Scientist: The target is an L-2-amino-thiazoline-4-carboxylic acid hydrolase-like protein from Eubacteriales: MTVHDFIVIYNESFKYIKDKYGAEALKDLWSTISKQWCTHLDGLVKEKGLEGMVEYWDGDDGTLGREQAVYSIKLENGLFTGIMHKCPSVGELVERNREICSGVPDYCDHCMALYAPIAEKYGIKMLWSIEHDSNGVCQGRCKWSAYQTPL

The starting nanobody, numbered sequentially along its chain, is: QVQLQESGGGLVQAGSSLRLACAATGSSISDMAVGWYRQAPGKQRGMVAIILKKDTTAYADSVKGRFTISRDNAKNTVYLQMNSLKPEDTATYYCHADGFDGPFSDDFDGDYWGQGTQVTVSS

Modelled complex:
Amino acid sequence: MTVHDFIVIYNESFKYIKDKYGAEALKDLWSTISKQWCTHLDGLVKEKGLEGMVEYWDGDDGTLGREQAVYSIKLENGLFTGIMHKCPSVGELVERNREICSGVPDYCDHCMALYAPIAEKYGIKMLWSIEHDSNGVCQGRCKWSAYQTPL
Amino acid sequence: QVQLQESGGGLVQAGSSLRLACAATGSSISDMAVGWYRQAPGKQRGMVAIILKKDTTAYADSVKGRFTISRDNAKNTVYLQMNSLKPEDTATYYCHADGFDGPFSDDFDGDYWGQGTQVTVSS
């Protein structure tokens, strides 16, 4: 199974679960994936806080470079900001002419659901801003930010 | 706060070249991602080329090898050199800049668009 096949299976699974079992069932799936699968981000944030996020996404072996994302990341004055210019995941769905999981929640909402709980364990607040087209479908452009809250 | 003004569009024949410019005012774009998007009638707006902070570039597959994006920070301007133009390149071309104006809200924000410049390539 390739990364391209995984993206398609992800999208079809999200649609199926939401259509058959509702939005809360889909959010429960994402919570499970976060707990079971996001251990690398968890370790980096535990050790390094916001710098761990930079390493996870933008480091020499960071995930966004390996996935060939078009992105920008900045950590300055205690504020992490990320900008996704072209998401390889949504881009793959568009390229394959797939109907992308839309509505509330949509395909792009899974990113916040996977990563925000990790940061919250260490007192870091994450915010997400997602671009949608006129039909309410996410476009593969998003922005996220993170900052340390008082502990 | 950034304002973007495109120039350099026009009507040309297939095989011709054009150079688009996107001049920015209000703030420096040296730390921003600046790119070109295009929209043809009846189609969604799509990325053509983008240049990032470290001058890393990305291109749509349909323009690779024909188009080149560059940045002149002293002039606060981004250029798109378009060679070997095809009728399929006919579109309104928009300059776009993303800044780091976070923390970002739930609504999509923090980006800037120009008014667009028309490129028409006749066969």

Colleague: All structures and binding outcomes here are computed predictions, with no measurements behind them.

Scientist: The first step is Ala33Pro + Phe104Tyr + Asp106Pro + Asp107Ser. In CDR1, Ala33 grazes target Ser72 and His85. In CDR3, Phe104 lies against target residues 143–145, Asp106 has no steady partner, and Asp107 makes a backbone hydrogen bond to target Ser129. Does this raise, lower or preserve predicted binding?

Colleague: It raises it, and this design becomes the reference we build on. Pro33 meets target His85, while Pro106 settles against target residues 127–129, Lys143 and Trp144. Tyr104 reaches target Leu79 and Tyr147. Backbone hydrogen bonds now join Tyr104 to target Ser145 and Ser107 to target Lys143, while those to Ser129 go. A stiffer, less charged loop may fit these strands better.

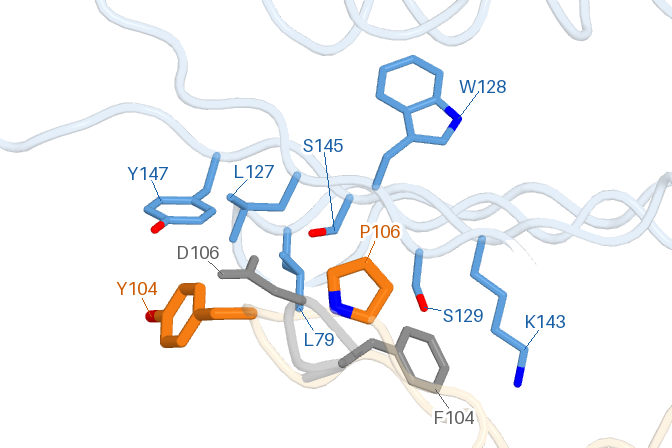
Phe104Tyr + Asp106Pro in the new pose near target Leu79, Trp128 and Tyr147, with old side chains gray, new ones orange and target residues blue. In every panel, a dashed line is a polar contact in that particular model; the text goes by what most predictions agree on, which may be fewer bonds.

Scientist: Next is Leu52Val + Ala58Phe + Pro103Tyr. In CDR2, Leu52 brushes target Tyr71, Ser72 and His85, and Ala58 rests on target Val70. In CDR3, Pro103 skims target Leu79. What would you anticipate for binding?

Colleague: A large predicted decline, so the reference stays. No reliable binding arrangement emerges, leaving no contacts to explain why.

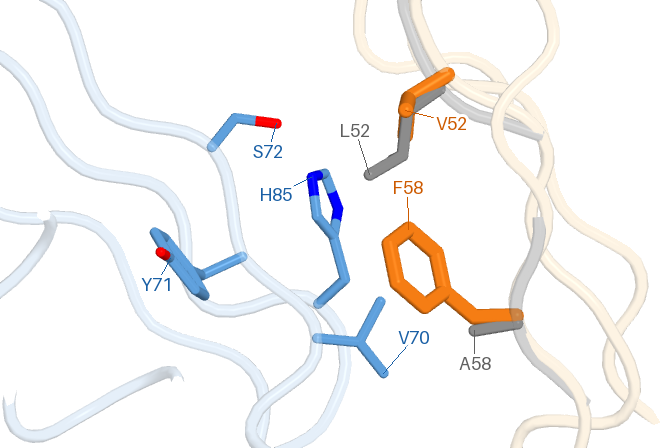
Ala58Phe + Leu52Val overlaid on the earlier pose, near target Val70, Tyr71 and His85.

Scientist: Ala58Phe + Gly99Asp + Pro103Tyr repeats two of those mutations and alters Gly99, which has no steady target contact. Does that favour binding or disfavour it?

Colleague: The prediction favours it, making this the reference. Tyr103 lies against target Thr81, Lys143 and Ser145 and hydrogen-bonds to the Gly82 backbone, plausibly anchoring the loop. Phe58 and binder Met47 both touch target Val70, while Asp99 finds no partner. The contrast with the previous step could reflect keeping Leu52, adding Asp99, or both.

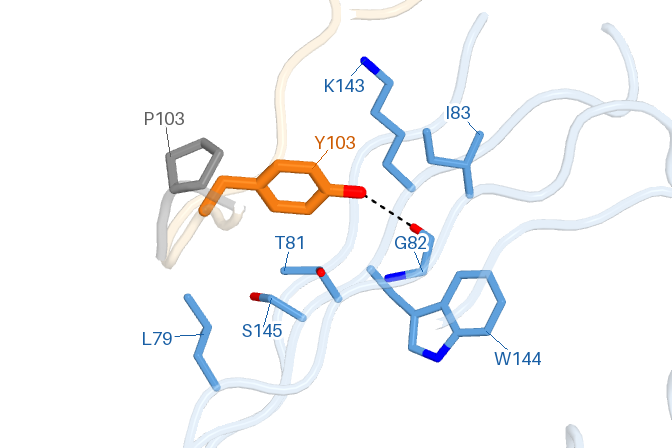
Pro103Tyr beside target Thr81, Gly82, Lys143 and Ser145.

Scientist: Consider Leu52Val + Phe100Gly + Pro106Leu + Phe108Tyr. Leu52 is peripheral, but Phe100 covers target residues 72–74 and 81–83, Pro106 meets target Trp128 and Trp144, and Phe108 spans target residues 129–131 and 141–143. Is affinity gained or lost?

Colleague: Much predicted affinity is lost, and no dependable pose remains. Glycine removes a broadly packed ring and loosens the backbone, which may contribute.

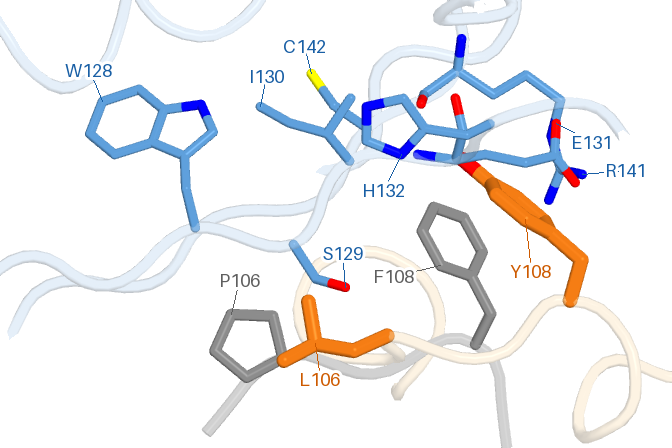
Phe108Tyr + Pro106Leu overlaid on the earlier pose, near target Trp128, Glu131 and Arg141.

Scientist: Leu52Tyr + Tyr103Trp + Phe108Tyr enlarges side chains near target His85, Gly82 and Arg141, respectively. Does it raise, lower or preserve binding?

Colleague: It sharply lowers predicted binding, and the nanobody cannot be placed with confidence. Crowding is possible, but there are no contacts to confirm it.

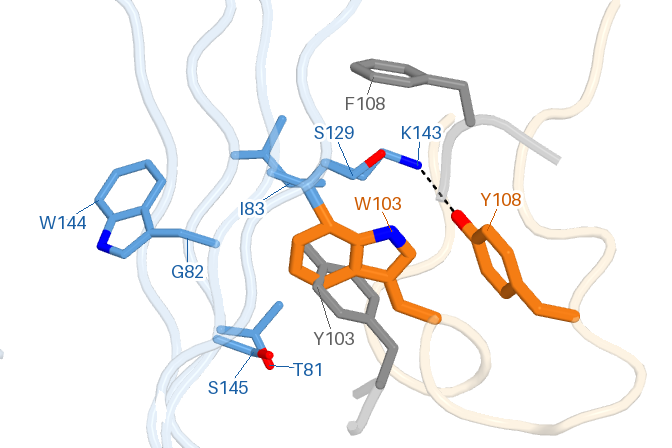
Tyr103Trp + Phe108Tyr with target Thr81, Gly82, Ser129 and Lys143.

Scientist: Take Ile50Ser + Asp98Asn + Phe100Leu + Tyr103Ser. Ile50 in CDR2 touches target His85, Asp98 forms a salt bridge with target Lys143, and both rings meet target Thr81. What would you expect?

Colleague: A steep decline in modelled binding, with no trustworthy pose. Shrinking three side chains and neutralising the aspartate probably removes both packing and charge attraction.

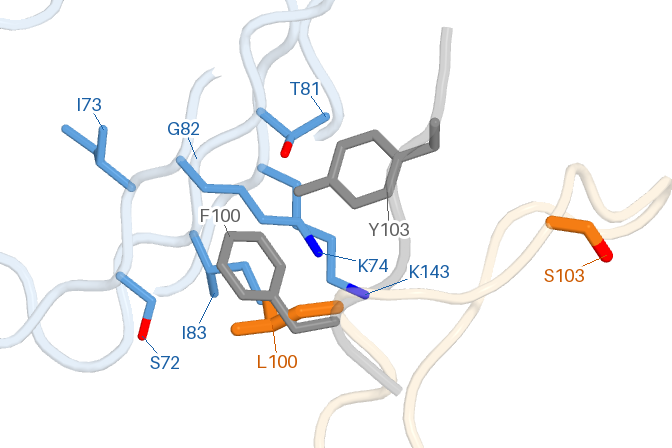
Phe100Leu + Tyr103Ser overlaid on the earlier pose, near target Lys74, Thr81 and Ile83.

Scientist: In Leu52Phe + Phe100Tyr + Tyr104Trp + Pro106Leu, the first two positions sit by target Ser72, Tyr104 touches target Leu79, Tyr147 and Leu151, and Pro106 meets target Trp128. Is binding favoured or disfavoured?

Colleague: Strongly disfavoured in the prediction, with no convincing placement. All four side chains grow, so the binder may no longer lie flat against the strands.

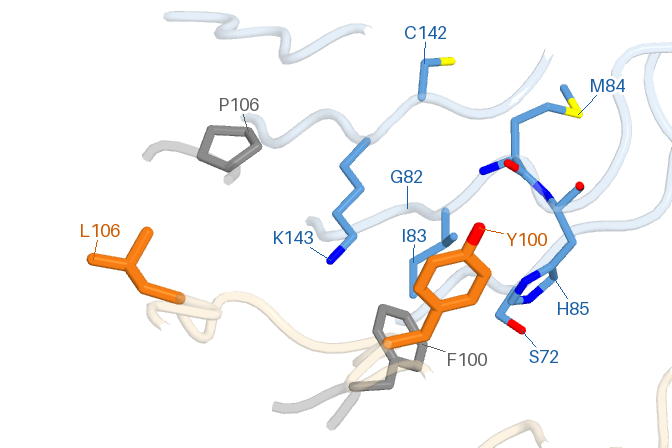
Phe100Tyr + Pro106Leu overlaid on the earlier pose, near target Ser72, Ile83 and Lys143.

Scientist: Ile50Leu + Asp98Glu + Tyr103Glu changes the partners of target His85, Lys143 and Gly82. Does it gain or lose affinity against the reference?

Colleague: It loses predicted affinity. Leu50 still touches target His85, and Glu98 forms salt bridges with both target Arg141 and Lys143. However, Glu103 only grazes target Leu79 and Ser145. Losing tyrosine's packing and hydrogen bond seems to outweigh the extra charge pair.

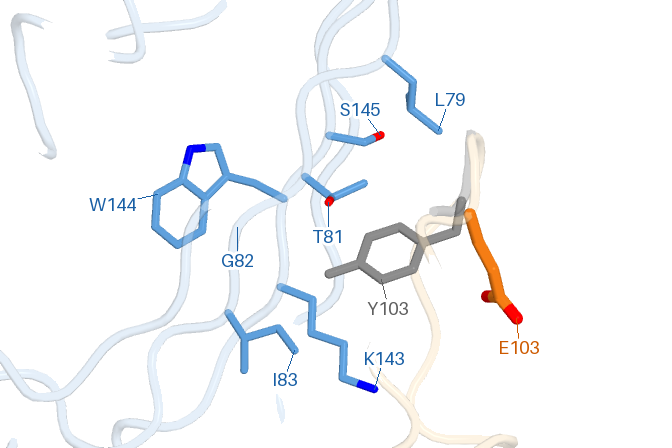
Tyr103Glu near target Leu79, Thr81, Gly82 and Ser145.

Scientist: Now Phe100Met + Ser107Gly + Phe108Ile + Asp111Tyr. Both phenylalanines pack broadly, Ser107 bonds to target Lys143, and Asp111 pairs with target Arg141 and Lys143, although it lies near the like-charged Glu131. Is binding raised, lowered or preserved?

Colleague: Computed binding is greatly lowered, and the pose shifts. Met100 keeps only target Ser72 and Ile83, Gly107 loses contact, Ile108 skims target Ser129, and Tyr111 rests on target Glu131 without salt bridges. Binder Tyr103 also loses its hydrogen bond, suggesting that these anchors support one another.

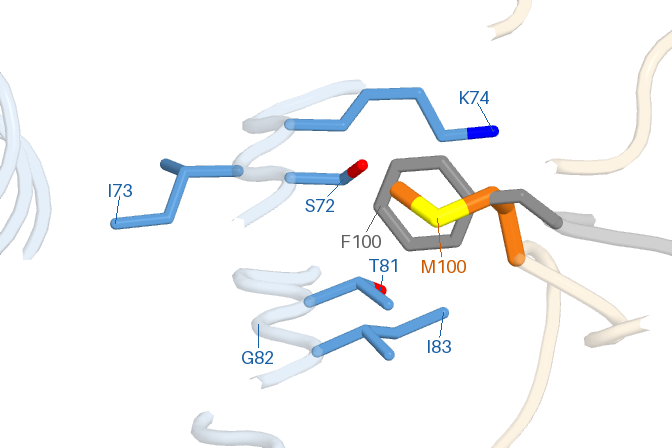
Phe100Met beside target Ser72, Lys74 and Ile83.

Scientist: Tyr103Phe + Phe108Leu + Asp111Asn alters three residues touching target Lys143. What outcome would you anticipate?

Colleague: A large drop in predicted binding. Phe103 moves toward target Trp128 and Ser129, giving up the Gly82 bond. Leu108 has no steady contact, and Asn111 scarcely reaches target Lys143. The missing hydroxyl, ring and charge could each matter.

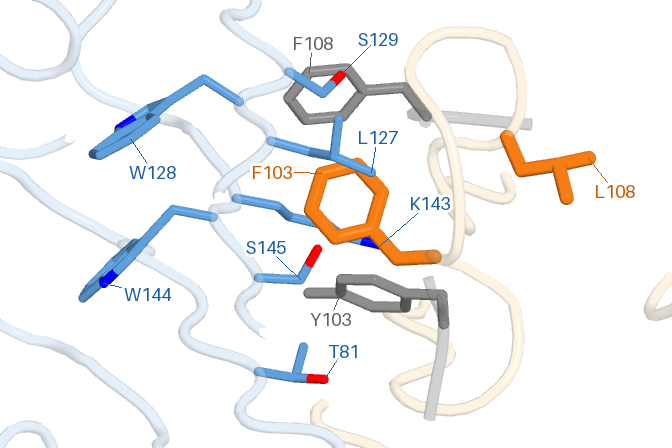
Tyr103Phe + Phe108Leu with target Trp128, Ser129 and Lys143.

Scientist: What about His96Tyr + Pro106Ala + Ser107Arg? His96 hydrogen-bonds to target Arg141, Pro106 nestles against target Trp128 and Trp144, and Ser107 has its backbone bond to target Lys143. Does this favour binding?

Colleague: The prediction heavily disfavours it and offers no reliable pose. Alanine may relax the loop, and arginine could be unwelcome near the target's positive charges.

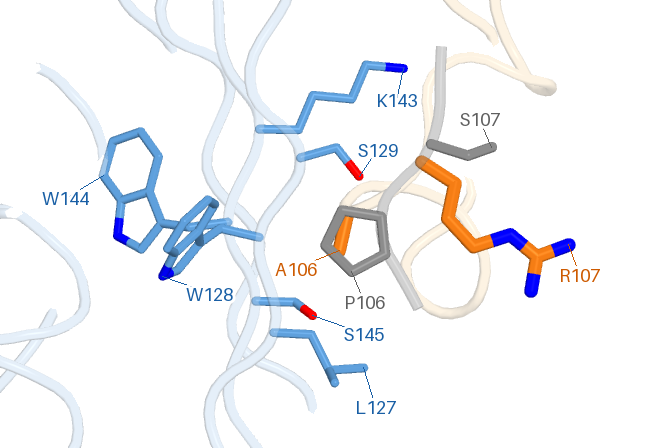
Pro106Ala + Ser107Arg near target Trp128, Lys143 and Trp144.

Scientist: In Gly102Tyr + Ser105Gly + Phe108Tyr, Gly102 lightly touches target Lys74, Leu79 and Thr81, Ser105 brushes target Leu127 and Ser145, and Phe108 is well packed. Is affinity gained or lost?

Colleague: Predicted affinity is lost, by a wide margin. Tyr102 only grazes target Lys143, and binder Phe100 loses its backbone bond to target Lys74. Yet Gly105 gains a backbone bond to target Ser129, and Tyr108 keeps most of its packing and hydrogen-bonds to target Arg141. The contacts do not readily explain so large a loss.

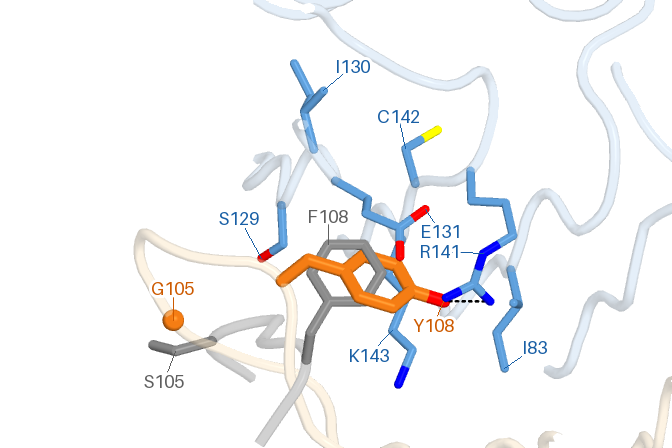
Phe108Tyr + Ser105Gly beside target Ser129, Glu131 and Arg141.

Scientist: Tyr103Pro + Tyr104Trp + Ser107Asn + Asp111Pro replaces residues bonded to target Gly82, Ser145, Lys143 and Arg141, respectively. Does it raise, lower or preserve binding?

Colleague: It lowers modelled binding severely, leaving the placement uncertain. The prolines remove an aromatic ring and a negative charge, and may also distort CDR3.

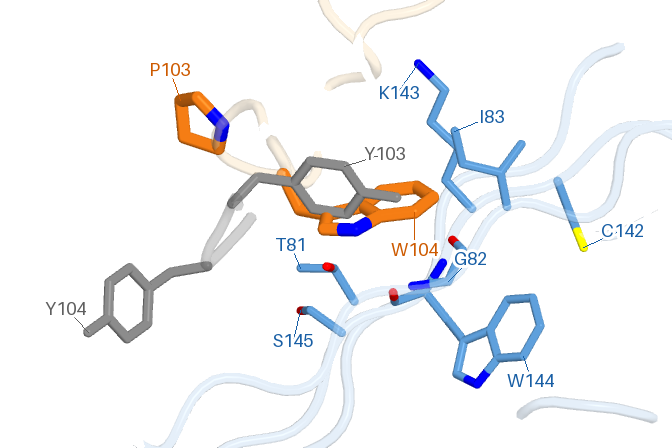
Tyr104Trp + Tyr103Pro overlaid on the earlier pose, near target Thr81, Gly82 and Ser145.

Scientist: Take Asp98Tyr + Asp101Gly + Gly102Tyr + Phe108Leu. Asp98 and Phe108 both engage target Lys143, while Asp101 and Gly102 just reach target Lys74. What would you expect?

Colleague: A major predicted decline. Tyr98 lies against target Thr81, Ile83 and Lys143 but cannot form the salt bridge. Tyr102 skims target Leu79, and neither Gly101 nor Leu108 holds a contact. Again, leucine seems unable to cover the surface that phenylalanine does.

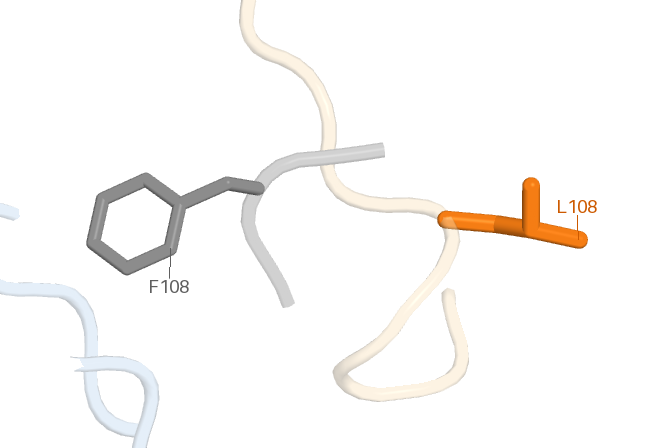
Phe108Leu with the old binder overlaid on the new pose and no target residue close enough to draw.

Scientist: Asp98Leu + Asp101Tyr + Phe108Met + Asp111Gln removes acids near target Lys143, Lys74 and Arg141, along with the ring against target Ile130. Is binding favoured or disfavoured?

Colleague: Strongly disfavoured, as computed, with no credible pose. Losing three negative charges opposite basic residues is a likely contributor.

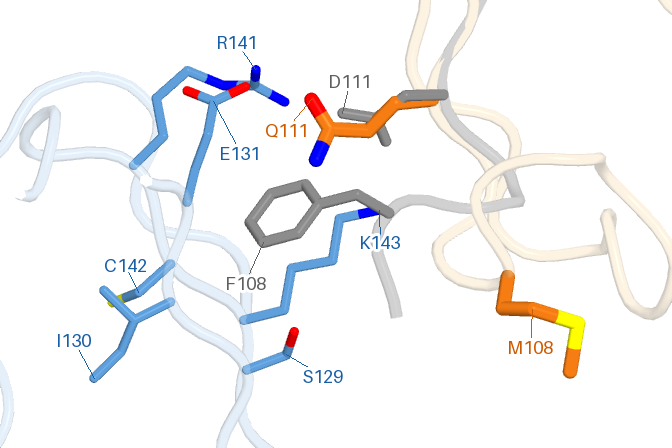
Phe108Met + Asp111Gln overlaid on the earlier pose, near target Glu131, Arg141 and Lys143.

Scientist: With Phe100His + Gly102Ser + Tyr104Gln + Ser107Gly, the first two positions adjoin target Lys74, Tyr104 meets target Tyr147, and Ser107 bonds to target Lys143. Does the variant gain or lose affinity?

Colleague: It loses a great deal of predicted affinity, and no clear arrangement emerges. Histidine and glutamine may be too polar for patches containing target Ile83 and Leu79.

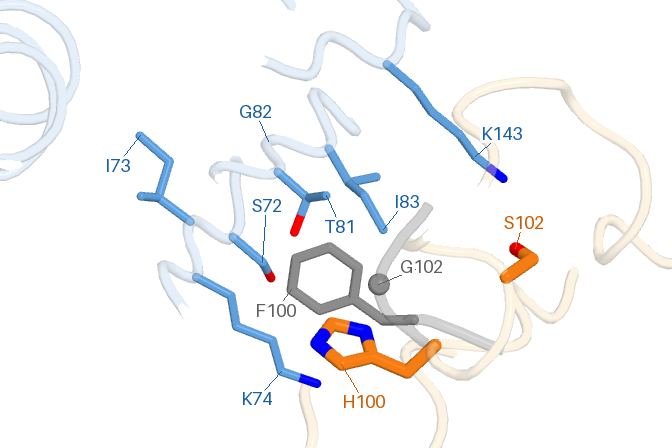
Phe100His + Gly102Ser near target Lys74, Thr81 and Ile83.

Scientist: Phe100Arg + Gly102Asp + Tyr103Pro + Tyr104Asp changes the stretch covering target Leu79, Thr81, Ile83 and Tyr147. Is binding raised, lowered or preserved?

Colleague: Predicted binding is much lower, without a dependable pose. Trading three aromatic rings for charges and a proline probably strips away much of the loop's packing.

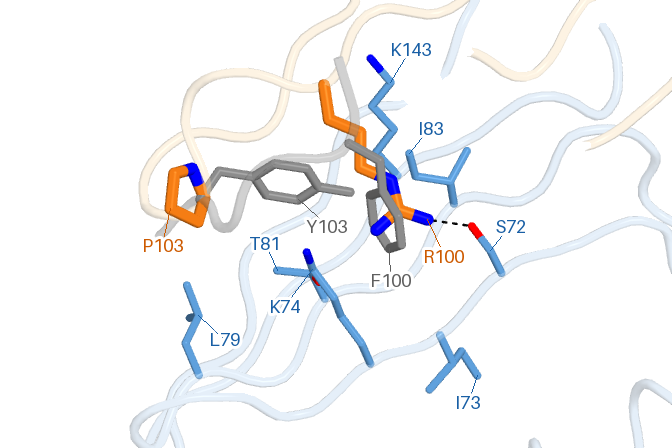
Phe100Arg + Tyr103Pro with target Lys74, Leu79, Thr81 and Ile83.

Scientist: Which design comes out best overall?

Colleague: The reference from the third step, carrying Ala33Pro + Ala58Phe + Gly99Asp + Pro103Tyr + Phe104Tyr + Asp106Pro + Asp107Ser. It has a confidently modelled interface and is predicted to bind far better than the start: QVQLQESGGGLVQAGSSLRLACAATGSSISDMPVGWYRQAPGKQRGMVAIILKKDTTFYADSVKGRFTISRDNAKNTVYLQMNSLKPEDTATYYCHADDFDGYYSPSFDGDYWGQGTQVTVSS

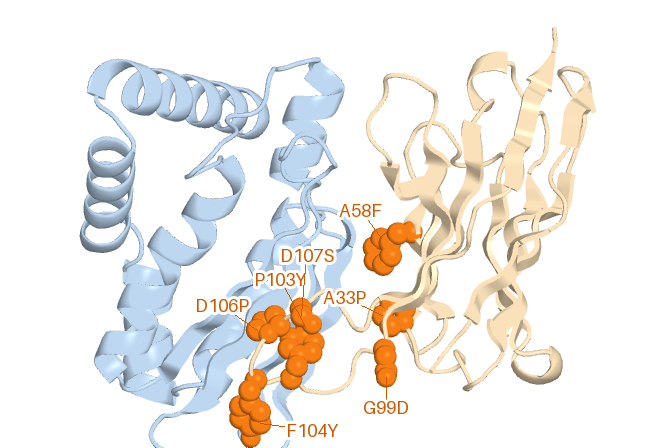
The whole final complex, with the target pale blue, the binder pale orange and side chains that differ from the start as orange spheres.

Scientist: So what does this target want from a binder?

Colleague: The predictions favour a CDR3 that lays rings across the target's strands: Phe100 by target Ile73 and Ile83, Tyr103 bonded to target Gly82, Tyr104 by target Leu79 and Tyr147, compact Pro106 against target Trp128 and Trp144, and Phe108 by target Ile130 and Arg141. They also favour acidic side chains at binder positions 98 and 111, facing the target's Arg141 and Lys143 patch, with hydrogen bonds from binder His96 and Ser107. Outside CDR3, nonpolar Pro33 and Ile50 cover target His85, while Met47 and Phe58 cover target Val70.

The predictions discourage shrinking or charging the aromatic anchors, neutralising those acids, or adding bulk at several positions together. Every variant altering binder Leu52 also fares poorly, despite its light contact. Because the mutations come in groups, these individual preferences are inferences, but keeping the loop's broad packing appears to count for more than adding another hydrogen bond or salt bridge.